A binder for this site on a carrier domain-containing protein from Flavobacteriaceae had a mixed chemical problem to solve. The largely helical surface placed exposed leucine and valine side chains among polar serine, threonine and glutamine residues, with acidic and basic groups close by. A 64-residue minibinder was varied against this surface, with mutations chosen by a script. All structures and effects on binding described here were computed, and none was measured experimentally.

Target sequence: MIDISQELVEEKIAEVIKEIADTLEIEVSIDSASCPGLLPGITSQVLVTVLGRLEKKLDVIIPDDCYVFYDKKEQKQLDIKMSAEKLIKHAKYEK

Starting binder sequence: MSEKEERILRAFRRAQRAVRSGDKDDFERSMEEVVSLAKELEDDDDFSIEQILALYLYLAEELR

A model of the two together, with the target as the first chain:
Amino acid sequence: MIDISQELVEEKIAEVIKEIADTLEIEVSIDSASCPGLLPGITSQVLVTVLGRLEKKLDVIIPDDCYVFYDKKEQKQLDIKMSAEKLIKHAKYEK
Amino acid sequence: MSEKEERILRAFRRAQRAVRSGDKDDFERSMEEVVSLAKELEDDDDFSIEQILALYLYLAEELR
């Protein structure tokens, strides 16, 4: 578990998605109830790119088996609030 | 998700970590694997070659 506020991680998730979508010229509308995996035009390769960018911005490592935007157990897409919670719980500091 | 799709995404993760560490050779090698695997799935709209190339250019800017 990392020591970064829930609100900051939520903000960074939305920020990174918007940054990459803008680069790819994809129109997105994002709020805290949005599920990144359900956004039109946002593919798995885009979401993986989002994860890598988050690792850099937060200076953390997200384990390869951690599906930040998806709950495998419940088989459902996670909104930004739940995604941030999962990221904080499973991410690790680099060392 | 298929094993090929998981390999593509894992190679993508490896490429991004290479950018973060400044390892240009590993970045190029990882992205070559991404493109090679994605060409085998080119008929699958979920893995667009055009989008993969756009993401490649996006990531390559950080290595400059």

## Round 1

The binder received aspartate in place of Glu6, glutamate in place of Arg20 and lysine in place of Glu62. Glu6 had only grazed target Tyr67. Arg20 had formed salt bridges with target Asp59 and Glu94 and a hydrogen bond to the Val60 backbone, while Glu62 had paired with target Arg53 and Lys56. The predicted effect was to weaken binding, and the starting design was retained.

Asp6 hydrogen-bonded to target Tyr67, and Lys62 paired with target Glu19 while resting on Arg53. Glu20 lost the arginine's bonds and lay near the like-charged target Glu55. This charge reversal was a plausible cause, although it was not tested alone.

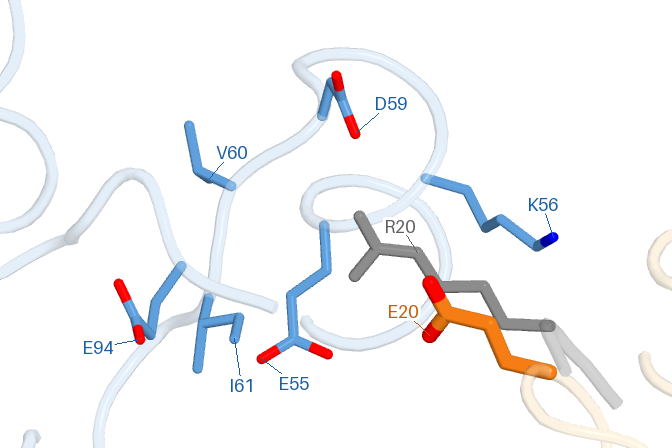
Glutamate (orange) in place of binder Arg20 (gray), with target residues including Glu55, Asp59, Val60 and Glu94 in blue. Dashes in these pictures mark polar contacts in a single prediction; some don't hold up in repeat predictions, and the text doesn't count them.

## Round 2

Aspartate was put in place of Ser48, a binder loop residue in marginal contact with target Gln45. In silico, affinity was on par with the starting design, and the mutation was not kept. Asp48 remained equally peripheral, which probably left its charge with little influence.

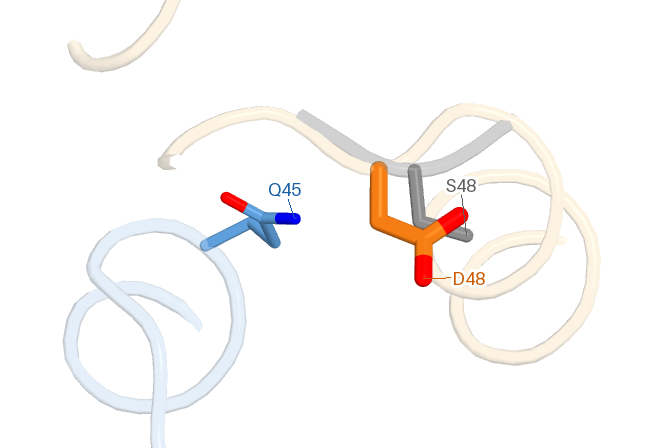
Aspartate in place of binder Ser48, beside target Gln45.

## Round 3

Glycine was introduced in place of both Gln51 and Ala54 in the binder's third helix. Gln51 had lain against target Leu24 and Val46 and hydrogen-bonded to Thr43 and Gln45, whereas Ala54 had scarcely reached Leu24. The predicted binding outlook was strongly negative, and the variant was discarded.

No reliable bound arrangement emerged. Glycine removes side-chain interactions and tends to destabilize helices, and either effect could have contributed.

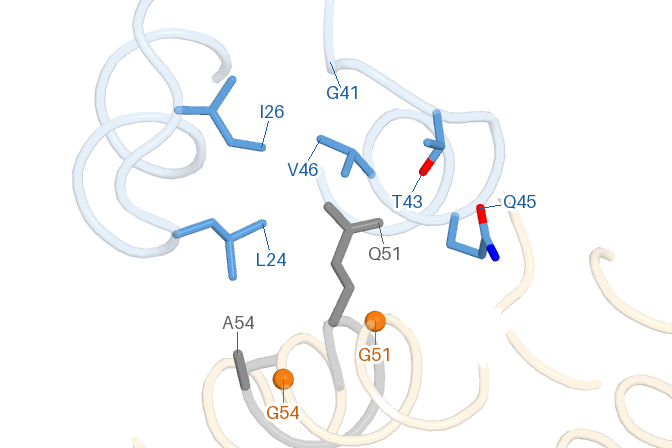
Glycines in place of binder Gln51 and Ala54, with target Leu24, Thr43, Gln45 and Val46.

## Round 4

Asparagine was tried in place of Leu9, which had reached from the binder's first helix to target Ser44, Gln45 and Val48. The mutation left predicted binding essentially as it was and was not adopted.

Asn9 hydrogen-bonded to target Ser44 and Gln45 and still touched Val48. Binder Glu5 gained a hydrogen bond to Ser44, while binder Gln51 lost its bond to Gln45. The polar gains may simply have balanced the losses.

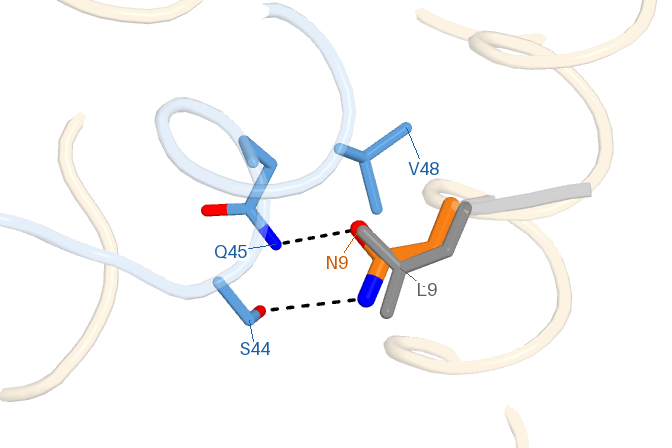
Asparagine in place of binder Leu9, with target Ser44, Gln45 and Val48.

## Round 5

The binder's third helix received valine in place of Leu57, which had made no persistent target contact. Computed affinity was comparable to that of the starting design, which was retained. Val57 also stayed clear of the target, consistent with a position outside the interface.

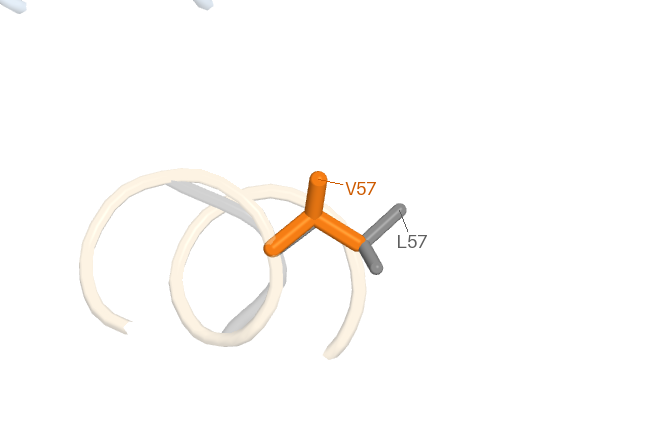
Valine in place of binder Leu57, with no target residue near enough to be drawn.

## Round 6

Leucine in place of Phe12 was combined with glycine in place of Ala54. Phe12 had rested on target Gln45 and Val48, and Ala54 had brushed target Leu24. The modelled outlook was neutral, and neither mutation was kept.

Leu12 touched only Gln45, while binder Tyr58 gained packing against target Glu19 and a hydrogen bond to Arg53. The aromatic ring at position 12 appeared dispensable, and the tolerance of Gly54 pointed toward Gln51 as the more important loss in round 3.

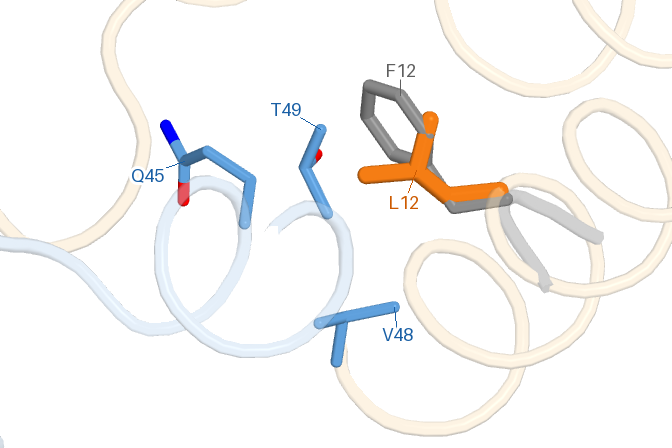
Leucine in place of binder Phe12, with target Gln45, Val48 and Thr49.

## Round 7

Asparagine was put in place of Gln16, a first-helix residue that had hydrogen-bonded to the backbone of target Val48 and contacted Thr49 and Gly52. The mutation was predicted to leave binding about the same and was set aside. The shorter Asn16 retained only the Gly52 contact, suggesting that the glutamine's hydrogen bond had offered little net benefit.

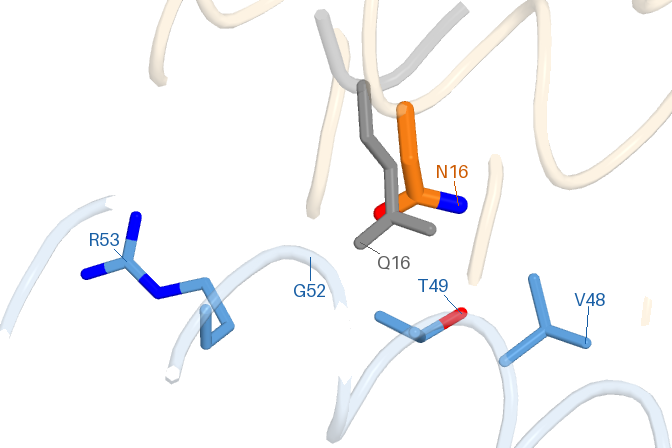
Asparagine in place of binder Gln16, with target Val48, Thr49 and Gly52.

## Round 8

This variant carried asparagine in place of Leu9, leucine in place of Phe12 and isoleucine in place of the loop residue Phe47. All three original residues had contacted target Gln45, with Leu9 and Phe12 also covering Val48 and Leu9 reaching Ser44. In silico, affinity improved over the starting design, and the variant became the best design so far.

Asn9 again hydrogen-bonded to target Ser44 and Gln45, Leu12 lay against Gln45, and Ile47 hardly reached it. Binder Glu5 gained a bond to Ser44, and binder Ile8 met Gln45. Because the first two mutations had appeared in neutral variants, the gain may have required Ile47 or the combination, but Ile47 was never examined alone.

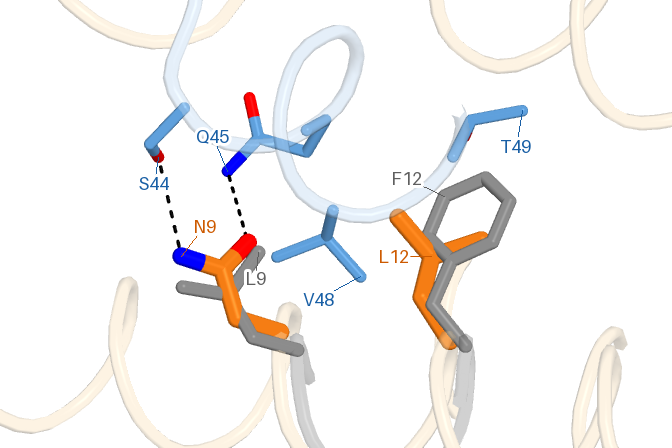
Asparagine in place of binder Leu9 and leucine in place of Phe12, with target Ser44, Gln45 and Val48.

## Round 9

Leucine was introduced in place of Ala11, and alanine in place of Gln16. Ala11 had made no lasting target contact, whereas Gln16 had touched target Thr49 and bonded to the backbones of Val48 and Gly52. The predicted outlook was positive, and both mutations were carried forward.

Ala16 sat against target Gly52, and Leu11 remained outside the interface. Binder Glu5, Arg13 and Arg20 gained contacts with target Gln45, Leu51 and Lys56, respectively. A small side chain opposite glycine may have let the helices fit more closely, or Leu11 may have stabilized the binder; the two effects were not separated.

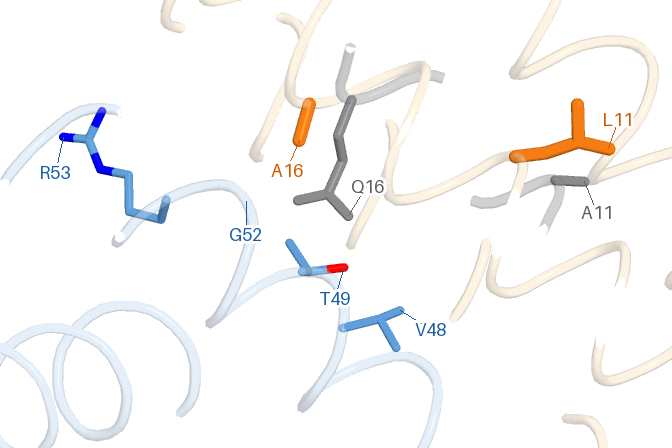
Alanine in place of binder Gln16 and leucine in place of Ala11, with target Val48, Thr49 and Gly52.

## Round 10

Phenylalanine was put in place of Glu62, which had formed salt bridges from the binder's third helix to target Arg53 and Lys56. Its computed effect was to strengthen binding, and the variant became the best design so far.

Phe62 lay against target Arg53. An aromatic ring can cover arginine's aliphatic stem or interact with its flat cationic group. Such a contact may have been worth more than the salt bridges, which often contribute little when exposed to water.

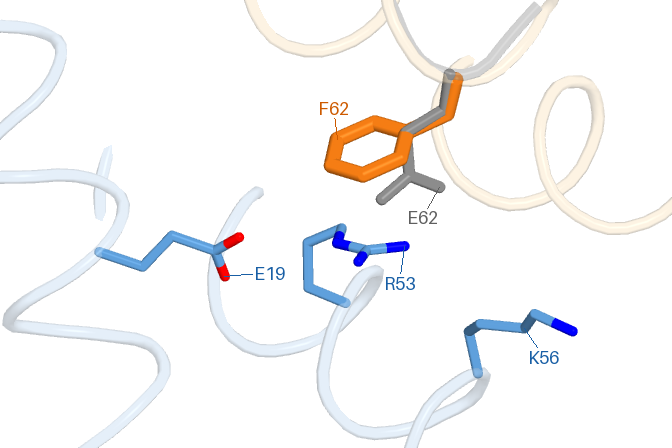
Phenylalanine in place of binder Glu62, with target Glu19, Arg53 and Lys56.

## Round 11

Tyrosine in place of Arg20 was paired with leucine in place of Ala54. Arg20 had bonded to target Asp59, Glu94 and the Val60 backbone while leaning on Lys56, and Ala54 by then rested on target Leu24. Modelled affinity declined relative to the best design so far, and the pair was dropped.

Leu54 kept the Leu24 contact. Tyr20 lay against target Arg53 and Lys56 but replaced none of the arginine's polar bonds. That loss was the likelier cause, although a cost from Leu54 was not excluded.

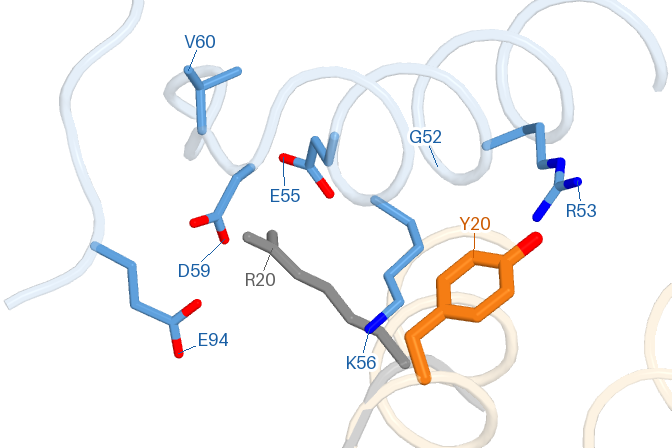
Tyrosine in place of binder Arg20, with target Arg53, Lys56, Asp59, Val60 and Glu94.

## Round 12

Glycine was tested alone in place of Ala54, which had contacted target Leu24. The predicted outlook was neutral, and alanine was retained. Gly54 only skimmed target Thr23 and Leu24, while binder Gln51 bonded to the target Gly41 backbone and binder Leu55 reached target Val46. The methyl group thus seemed to matter little.

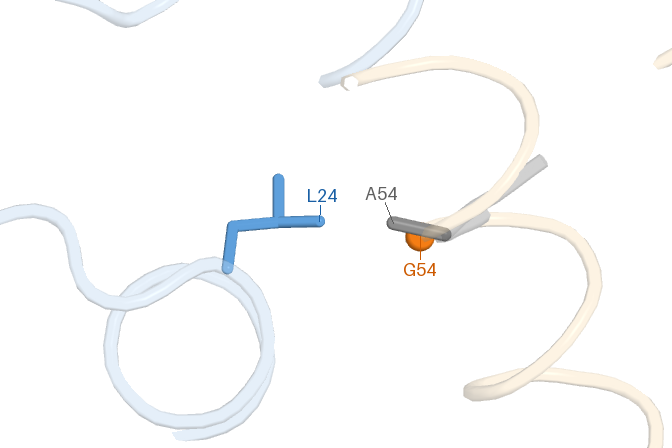
Glycine in place of binder Ala54, beside target Leu24.

## Round 13

The binder's first helix received arginine in place of Glu6, which had no stable partner on the target. The mutation left computed binding much as it was and was not kept. Arg6 found no partner either, which probably explained why this charge reversal was tolerated.

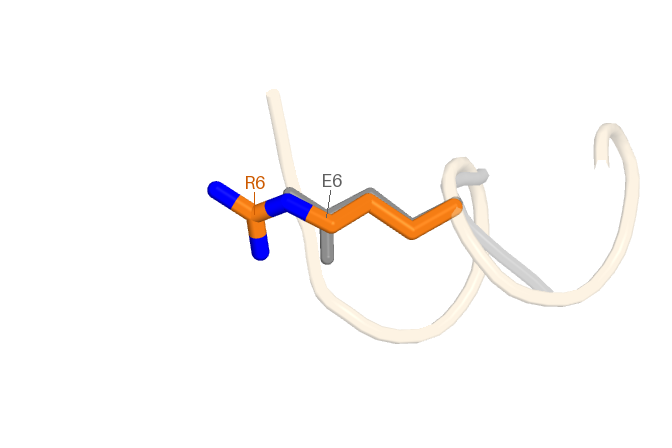
Arginine in place of binder Glu6, with no target residue near enough to be drawn.

## Round 14

The binder received histidine in place of Asn9, glutamine in place of Ile52 and isoleucine in place of Leu59. Asn9 had hydrogen-bonded to target Ser44 and Gln45 and touched Val48, while Ile52 and Leu59 had rested on target Gln45 and Thr49, respectively. In silico, affinity fell far below that of the best design so far, and the variant was discarded.

The complex could not be modelled with confidence, so no new contacts explained the result. Disturbing both binding helices around target Gln45 was a possible cause, but no single mutation could be blamed.

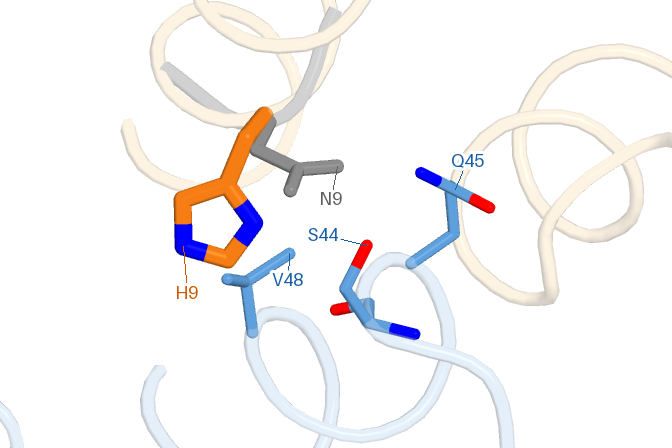
Histidine in place of binder Asn9, overlaid on the earlier design's pose, with target Ser44, Gln45 and Val48.

## Round 15

The binder's third helix received leucine in place of Ile49, valine in place of Ile52 and glycine in place of Ala54. Ile49 had lacked a steady target contact, Ile52 had touched target Gln45, and Ala54 had touched target Leu24. The computed outlook was neutral, and none was adopted.

Neither Leu49 nor Val52 engaged the target consistently, and Gly54 did so only marginally. Binder Gln51 and Leu55 gained the same contacts as in round 12, perhaps offsetting these losses.

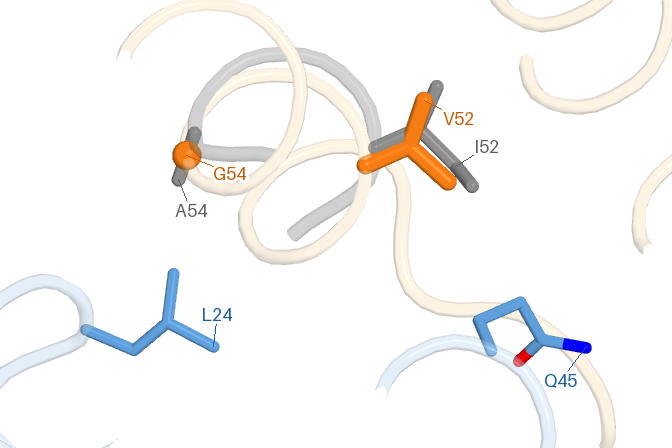
Glycine in place of binder Ala54 and valine in place of Ile52, with target Leu24 and Gln45.

## Round 16

This variant carried tryptophan in place of Arg20, tyrosine in place of Ile47 and valine in place of Ala54. Arg20 had engaged target Lys56, Asp59, Val60 and Glu94, Ile47 had grazed target Gln45, and Ala54 had met target Leu24. Together the mutations were predicted to weaken binding, and they were dropped.

Trp20 lay across target Gly52, Arg53 and Lys56 and bonded to the Gly52 backbone. Tyr47 hydrogen-bonded to target Gln45, and Val54 contacted target Thr23 and Leu24. However, the arginine's salt bridges disappeared, and binder Tyr58 lost hold of target Arg53. These losses plausibly outweighed the new contacts.

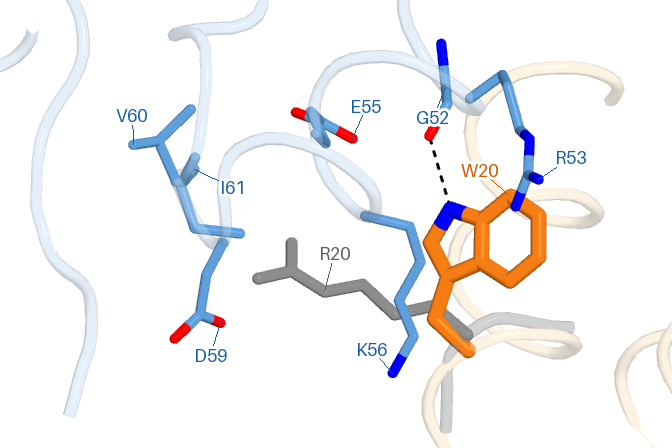
Tryptophan in place of binder Arg20, with target Gly52, Arg53, Lys56, Asp59 and Val60.

## Final design and site preferences

The best design overall came from round 10 and was predicted to bind far better than the start, with a confidently modelled interface. It carried Asn9, Leu12 and Ile47 from round 8, Leu11 and Ala16 from round 9, and Phe62.

Final binder sequence: MSEKEERINRLLRRAARAVRSGDKDDFERSMEEVVSLAKELEDDDDISIEQILALYLYLAEFLR

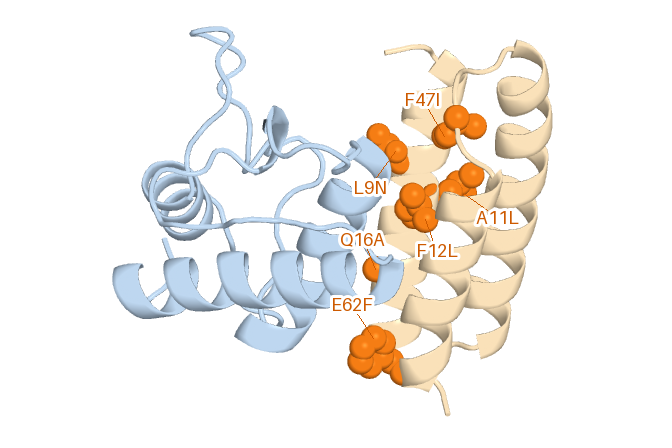
The final complex, with the target in pale blue, the binder in pale orange and side chains that differ from the start as orange spheres.

On the binder's first helix, the predictions favored designs with hydrogen-bonding residues at positions 5 and 9 facing target Ser44 and Gln45, a hydrophobic residue at 12 near target Val48, and alanine at 16 opposite target Gly52. Binder Arg13 and Arg17, which were never varied, paired with target Glu55 and Asp64, while Arg20 paired with target Asp59 and Glu94.

On the third helix, they favored glutamine at 51 beside target Thr43 and phenylalanine over glutamate at 62 against target Arg53, the only gain traced to a single mutation. Between these positions, binder Leu55, Tyr58 and Leu59 supplied hydrophobic and aromatic packing around target Leu24 and Thr49. Binder positions 6, 48, 49 and 57 appeared tolerant, and position 54 accepted glycine.

The predictions disfavored every variant lacking Arg20, whether its replacement was acidic or aromatic, although each also carried other mutations. They weighed most heavily against glycines at both 51 and 54, and against the combination of His9, Gln52 and Ile59 in the binder.